How does an antibody grip a stretch of β-strands where greasy side chains lie beside acidic and polar ones? It has to cover the isoleucines, leucines and methionine while leaving the neighboring charges and backbone groups with partners or access to water. That is the problem posed by this site on a YetF domain-containing protein from Clostridium.

The target sequence: MPIIYVLDGHVNKNALTTSGKNKYWIEHELKKHHINSIKDVLIAMIDTQGQFVYQLYDKNEKEKGAKK

The starting antibody Fv: VH: QVQLVQSGGEVKKPGASVKVSCKASGYSFRLHYISWVRQAPGQGLEWMGWINPSSGKTNYEQKFQGRVTMTTDTSTGTAYMELRSLTSDDTAVYYCARALTAPEIGYPLDFLIVWGQGTTVTVSS VL: DIQLTQSPDSLAVSLGERATINCKSSQSLFDSKEKVNYLAWYQQKPGQPPKLLIYWASQRYSGVPDRFSGSGSGTDFTLTISSLQAEDVAVYYCQQYLQDPYTFGGGTKVDIK

Predicted complex (target, then binder):
């Protein structure tokens, strides 16, 4: 089951608690990817295959849009 | 903080048009779809369509195709919904709402996270 | 189009008791590849816009109290309020986002008995 831990720049504390994790775990995972501020994170999650995946608010991504 | 603020309520006569605005703040406006949802008095929610602000691409529910136009002004971070040829059946509260768009994630995120406060449109003769 | 049928249309529940709301979809909402259901639940209080409670059928959105839980898969889904509070008086809607047009259930009004 995939789990979203950060959404729209905010930590989902329910997701941390339910999965037996804490704020230090999510901060550590983000630091592995050179991410130092949760407010810069659009989404961060564990996918169906157990991989940590994320997308940032890119200050330069104002030029990009959704492809849907 | 992410916020959607809509224009004020309007009273219209049958046959007129209405254009509702939705000003976004607190996020990269071009990156995320805006959906429009309406609610007639005492009724449930009805999805009208979405717009991709970066491309201008839209997808309208068939019931509204030909009567609705959704646009954006990226310089002001504002979405617009115009509904033409109004009838009393169009009396409703109109909401804009933002879904998260994250193409690199590959997961469906089209649930509606942030909603505007609603705009009441009354159509009466 | 995918139809969502909610039941009951309304229910009255004593404070602290369990409230159960059902949503049935005319088509499966399950994605076997991503292992998620494209179903969300919203709460709407009078004079307010809807507020997201649950996504992927069972995941609570940030800040939603743990007395709210979602369950089900495929075509049959349930929203449960384990211990009803006064502030939970509202209309609750399910919504599918599997395919356009996105559709909502007809709503379930929850009141205190």

Nothing here is measured: the structures and all changes in binding are a model's predictions. Antibody residues are marked HC (heavy chain) or LC (light chain) and numbered sequentially along each chain, and unmarked residues belong to the target. Each mutant is compared with the parent sequence, the best design up to that point.

What does HC L109F + LC W56F do? Predicted binding is about the same, and the parent sequence stays. In CDR-H3, the larger HC F109 reaches beyond I43 to I4 and M45. In CDR-L2, the tryptophan covers P2, I4 and M45, whereas phenylalanine only grazes M1 and I4. A hydrophobic gain on one chain may offset a loss on the other.

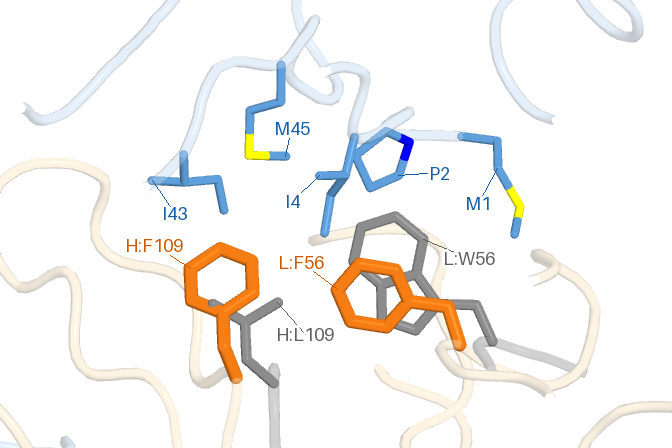
HC L109F + LC W56F, with old side chains in gray, new ones in orange, and target residues M1, P2, I4, I43 and M45 in blue. Each close-up shows one of several predicted models, with close polar atoms joined by dashes; the discussion ignores those that don't recur across predictions.

Does HC R30H make a difference? It is predicted to leave binding essentially unchanged and is not kept. Arginine and histidine each just brush E61, so the positive charge at this CDR-H1 position seems to contribute little.

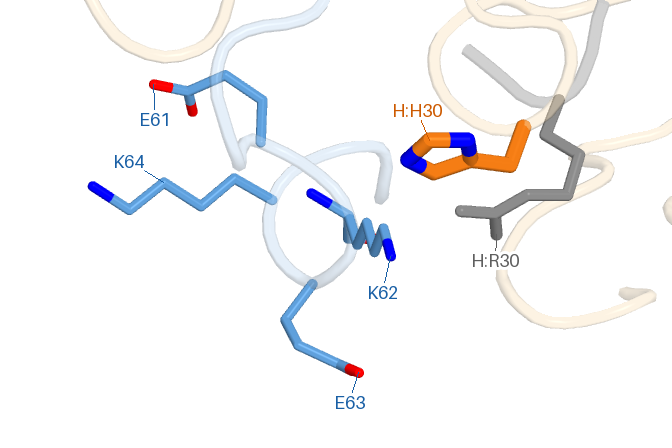
HC R30H near target residues E61, K62, E63 and K64.

What about HC R30K + HC L31T + HC R98G? This mutant is expected to bind about as well as the parent sequence, which stays. The lysine rests against E61, and the threonine trades E61 for L42 and Y57. Glycine removes the salt bridge from HC R98 to D8, but HC H32 gains a hydrogen bond to that aspartate, which may compensate.

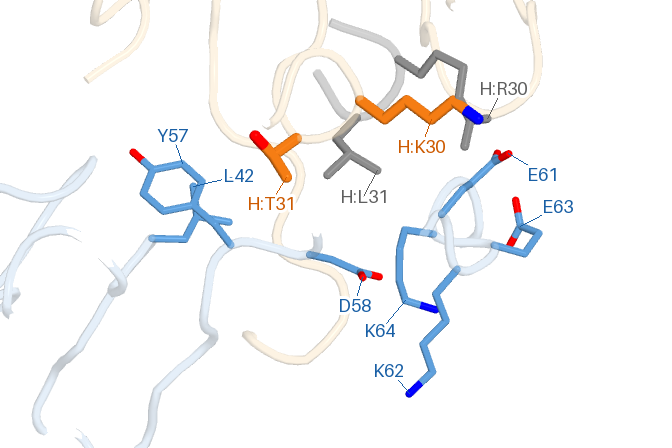
HC R30K + HC L31T with target residues including L42, Y57 and E61.

How does LC R60L fare? Predicted binding is stronger, and the mutation is carried forward. Both residues lie against N14 and hydrogen-bond to N12 through their backbone, so the contacts don't explain the gain. Elsewhere, HC L31 loses E61 and LC S62 loses its contact with N12. Leucine may simply offer similar coverage with a less flexible, uncharged side chain.

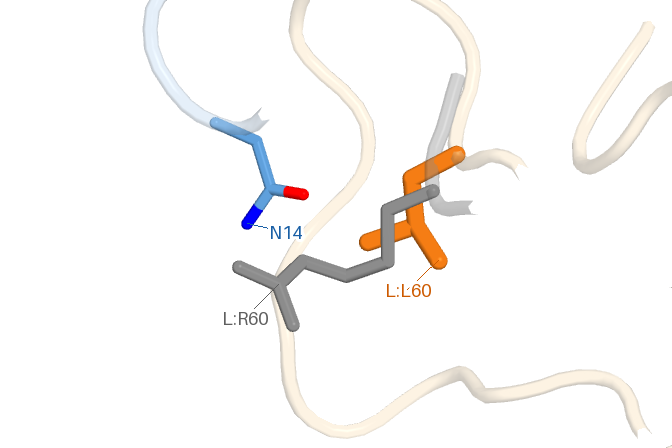
LC R60L beside target residue N14.

What happens with HC L31N + LC Y61H? The pair is predicted to strengthen binding and joins the parent sequence. HC L31 has no lasting contact at this point, while asparagine meets E61, a plausible fit for a polar residue at a charged edge. LC H61 gives up the tyrosine's firm contact with L7 and only skims L7, N12 and N14. Neither mutation can be credited alone.

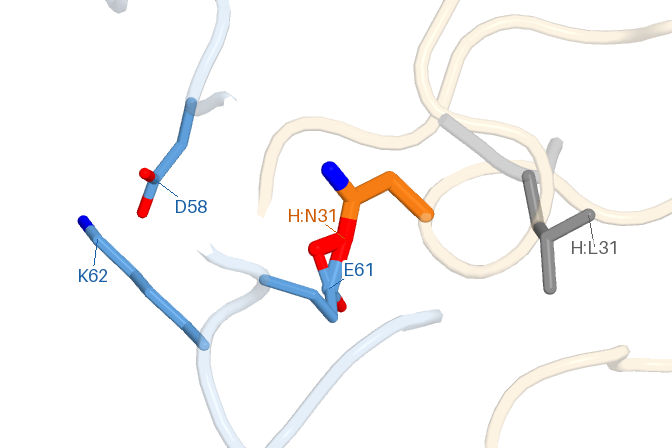
HC L31N near target residues D58, E61 and K62, with the old binder laid onto the new pose.

Does HC S28G change anything? The mutant is expected to be a stronger binder and becomes the parent sequence. Neither serine nor glycine does more than graze the target, but nearby HC N31 now reaches L42 and Y57, while HC H32 lets go of L42. Glycine's backbone freedom may allow CDR-H1 to settle differently.

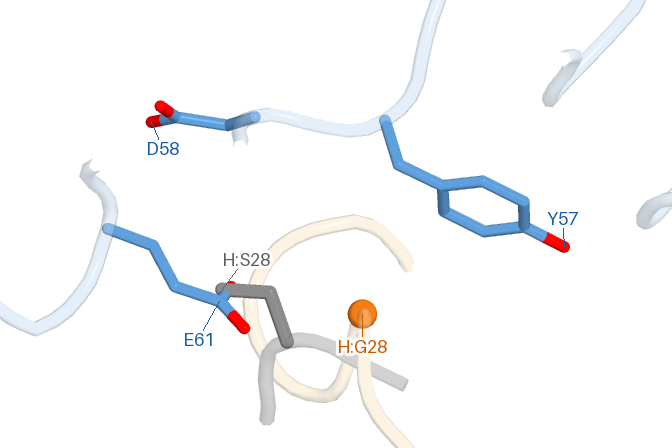
HC S28G with target residues Y57, D58 and E61.

What does LC E34N do in CDR-L1? It is predicted to strengthen binding and is kept. Both side chains make only glancing contact with P2 and T48, so the contacts offer no explanation. One possibility is that removing a negative charge eases repulsion from the region around D47.

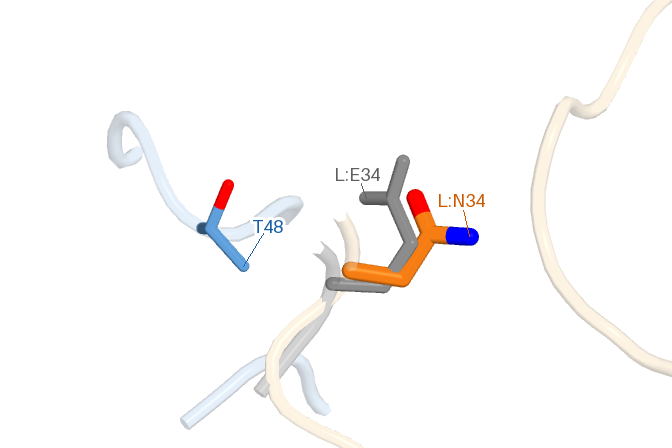
LC E34N beside target residue T48.

How about HC E104G + HC Y107F + LC V36I? Predicted binding is far weaker, and the mutant is dropped. Glycine loses the backbone hydrogen bond that HC E104 makes to Q55. Phenylalanine still covers P2, M45 and D47 but has no hydroxyl to bond with T48, and LC K35 loses T48 too. LC I36 meets P2 as valine does. The lost polar anchors are plausible causes, though this mutant cannot separate them.

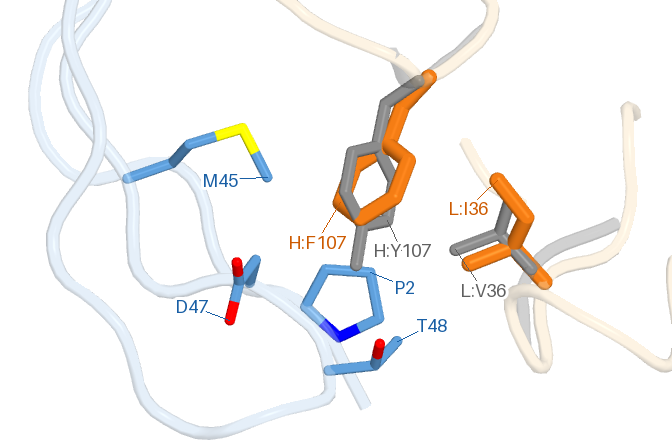
HC Y107F + LC V36I among target residues P2, M45, D47 and T48.

And HC E104L on its own? Predicted binding holds about level, so glutamate stays. Leucine keeps the backbone hydrogen bond to Q55 and also leans against that residue. The charge therefore looks dispensable, and what matters may be a backbone held in place, which flexible glycine could do less well.

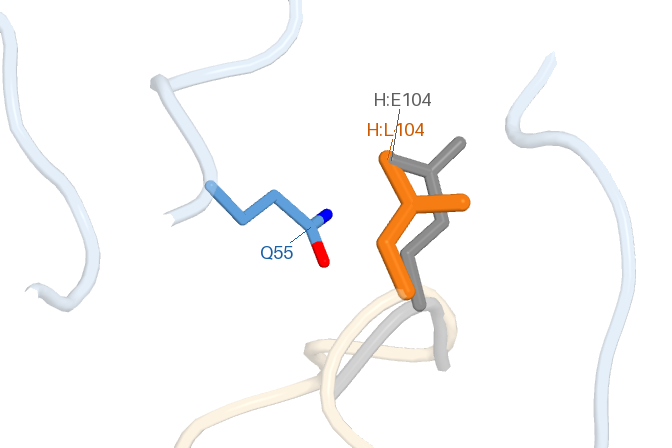
HC E104L beside target residue Q55.

What comes of HC T101D + HC P108K + HC D110N? Together they are predicted to strengthen binding, and all are carried forward. HC D101, like the threonine, only brushes L42 and Q55, and the other two positions have no lasting target contact before or after. Elsewhere, HC N31 gains a hydrogen bond to D58, HC E104 settles against Q55 and LC Y55 reaches L7. The effect may be indirect, through the shape of CDR-H3.

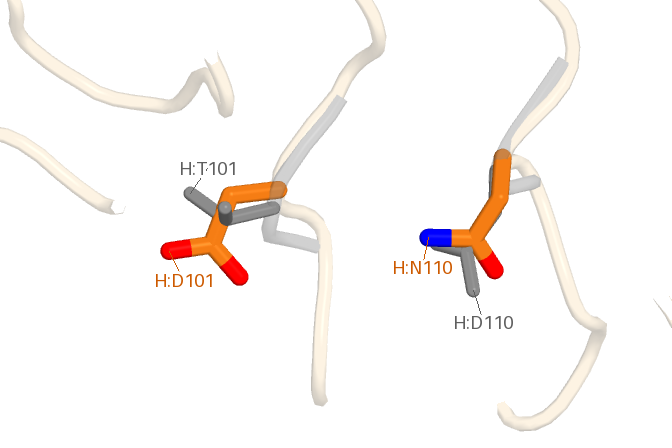
HC T101D + HC D110N, with no target residue close enough to be drawn.

Does the framework mutation LC Y55F matter? The mutant is expected to be a comparable binder and is not adopted. Phenylalanine keeps I4 but loses L7 and the hydrogen bond to N12. New contacts from HC H32 to D8 and from HC L100 to I43 may make up the difference.

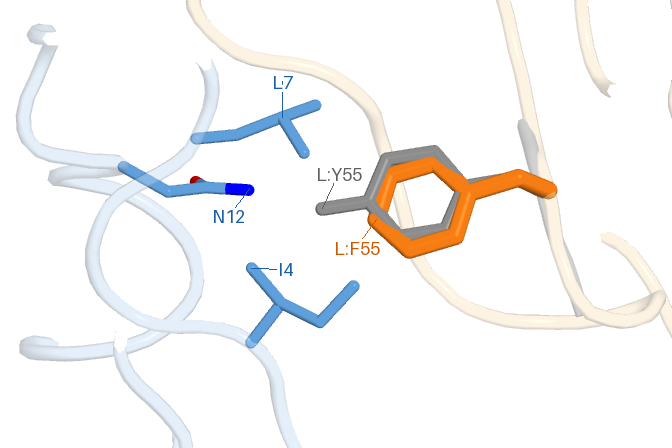
LC Y55F with target residues I4, L7 and N12.

What is the effect of HC Y27T? There is little change in predicted binding, and tyrosine stays. It hydrogen-bonds to the backbone of D8 and lies against Y57, whereas threonine makes no stable contact. These interactions apparently add little net benefit, a reminder that a visible contact need not be an important one.

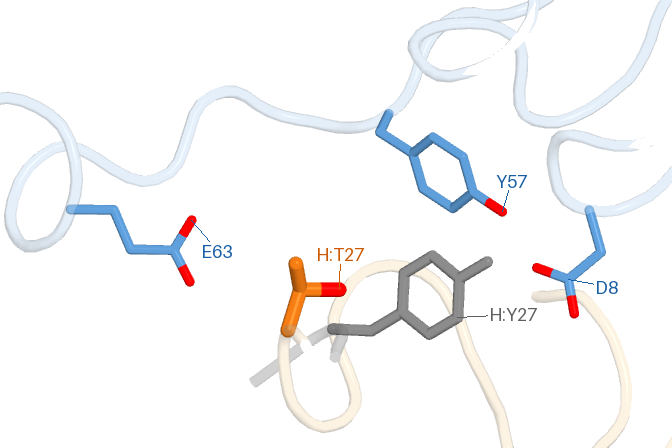
HC Y27T with target residues D8, Y57 and E63.

How does LC N34G + LC W56L + LC Q59Y turn out? It is expected to be a much weaker binder and is discarded. Leucine only grazes I4, giving up the tryptophan's broad cover of P2, I4 and M45. LC Y59 hydrogen-bonds to the backbone of P2 where glutamine bonds to that of I4, and LC G34 remains peripheral. HC Y107 also loses D47 and its bond to T48. Removing the large ring is a likely contributor, though it is not tested alone.

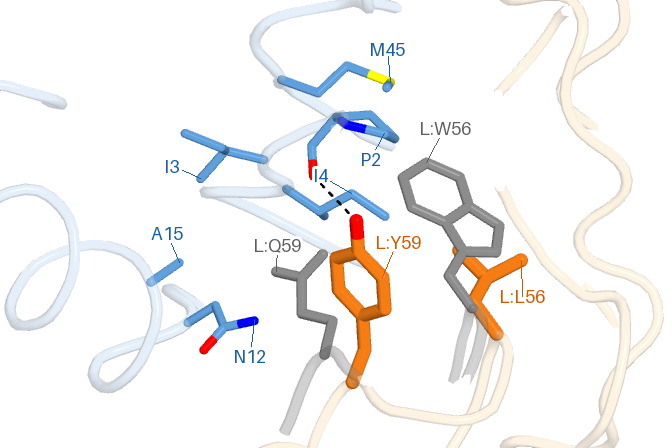
LC W56L + LC Q59Y with target residues including P2, I3, I4 and M45.

What does HC Y107F do by itself? Predicted binding is about the same, and the parent sequence keeps tyrosine. The ring still covers P2, M45 and D47. Its hydrogen bond to the T48 backbone disappears, while the backbone of LC N34 picks up a bond to T48. The hydroxyl thus seems optional here. The earlier loss may instead reflect HC E104G, LC V36I or the combination, although the parent sequence has changed since then.

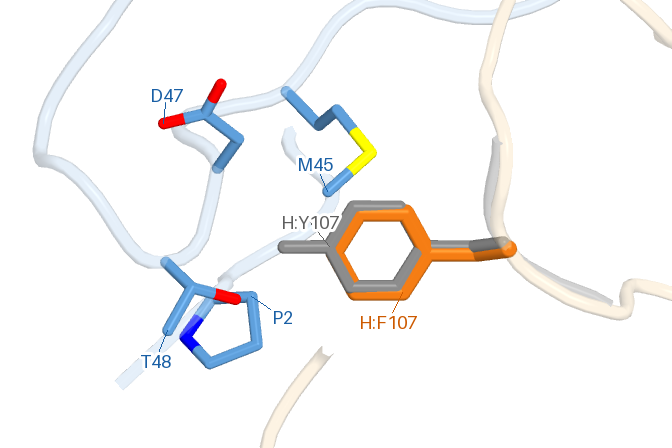
HC Y107F among target residues P2, M45, D47 and T48.

What happens with HC I105R + HC Y107H? The pair is predicted to weaken binding greatly and is not kept. Isoleucine nestles among I43, V53 and Y54, while arginine retains V53 and bonds to the Y54 backbone but loses I43. Histidine holds only M45, giving up P2, D47 and the bond to T48. Both mutations bring more polar groups to a largely hydrophobic surface, which probably explains the loss, though their shares are unknown.

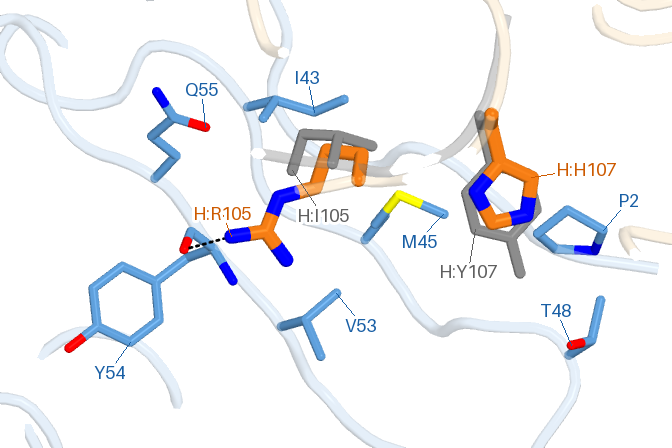
HC I105R + HC Y107H with target residues including I43, M45, V53 and Y54.

How does HC P103D + HC L109A + LC V36A fare? Predicted binding is weaker, so the parent sequence stands. HC A109 loses the leucine's contact with I43, and LC A36 scarcely reaches P2, which valine covers. HC D103 only brushes Q55, as proline does, and HC Y107 loses its bond to T48. Shorter side chains may leave gaps, and removing proline may loosen the loop.

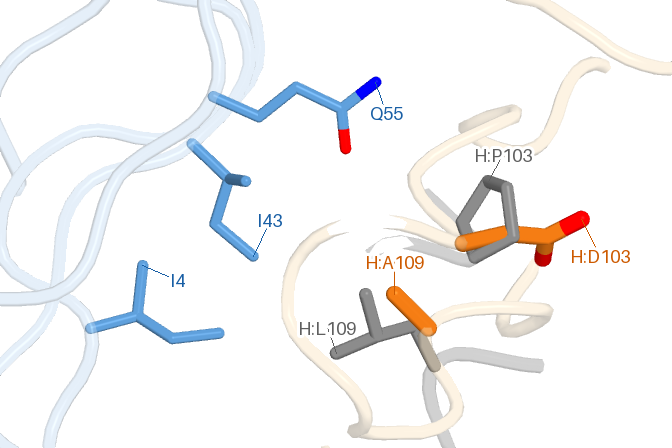
HC P103D + HC L109A with target residues I4, I43 and Q55.

The best design overall carries HC S28G + HC L31N + HC T101D + HC P108K + HC D110N + LC E34N + LC R60L + LC Y61H. Its predicted binding is far stronger than that of the starting antibody, and its interface is modelled with confidence.

Its sequence: VH: QVQLVQSGGEVKKPGASVKVSCKASGYGFRNHYISWVRQAPGQGLEWMGWINPSSGKTNYEQKFQGRVTMTTDTSTGTAYMELRSLTSDDTAVYYCARALDAPEIGYKLNFLIVWGQGTTVTVSS VL: DIQLTQSPDSLAVSLGERATINCKSSQSLFDSKNKVNYLAWYQQKPGQPPKLLIYWASQLHSGVPDRFSGSGSGTDFTLTISSLQAEDVAVYYCQQYLQDPYTFGGGTKVDIK

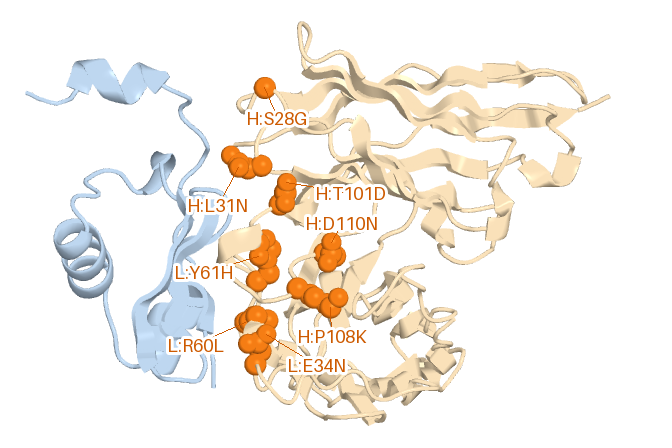
The whole final complex, with the target in pale blue, the binder in pale orange and side chains that differ from the start as orange spheres.

For this target, the predictions favor an intact hydrophobic center. That means an aliphatic HC I105 against I43, V53 and Y54, tyrosine or phenylalanine at HC 107 over P2, M45 and D47, and an aromatic ring at LC 56, where tryptophan spans P2, I4 and M45. A bulky nonpolar residue at HC 109, along with HC L100 and LC V36, fills out the patch. Around it lie backbone hydrogen bonds from HC 104 to Q55 and from the CDR-L2 region to N12 and N14, plus a seemingly replaceable salt bridge from HC R98 to D8.

The predicted gains come from outside that center: glycine at HC 28, neutral asparagine at LC 34 and leucine at LC 60. Asparagine at HC 31, which ends up bonded to D58, and the other retained mutations are supported only in combination. The changes to avoid, also judged from combined mutations, are shrinking the central hydrophobic side chains, replacing them with charged or more polar ones, and possibly placing glycine at HC 104.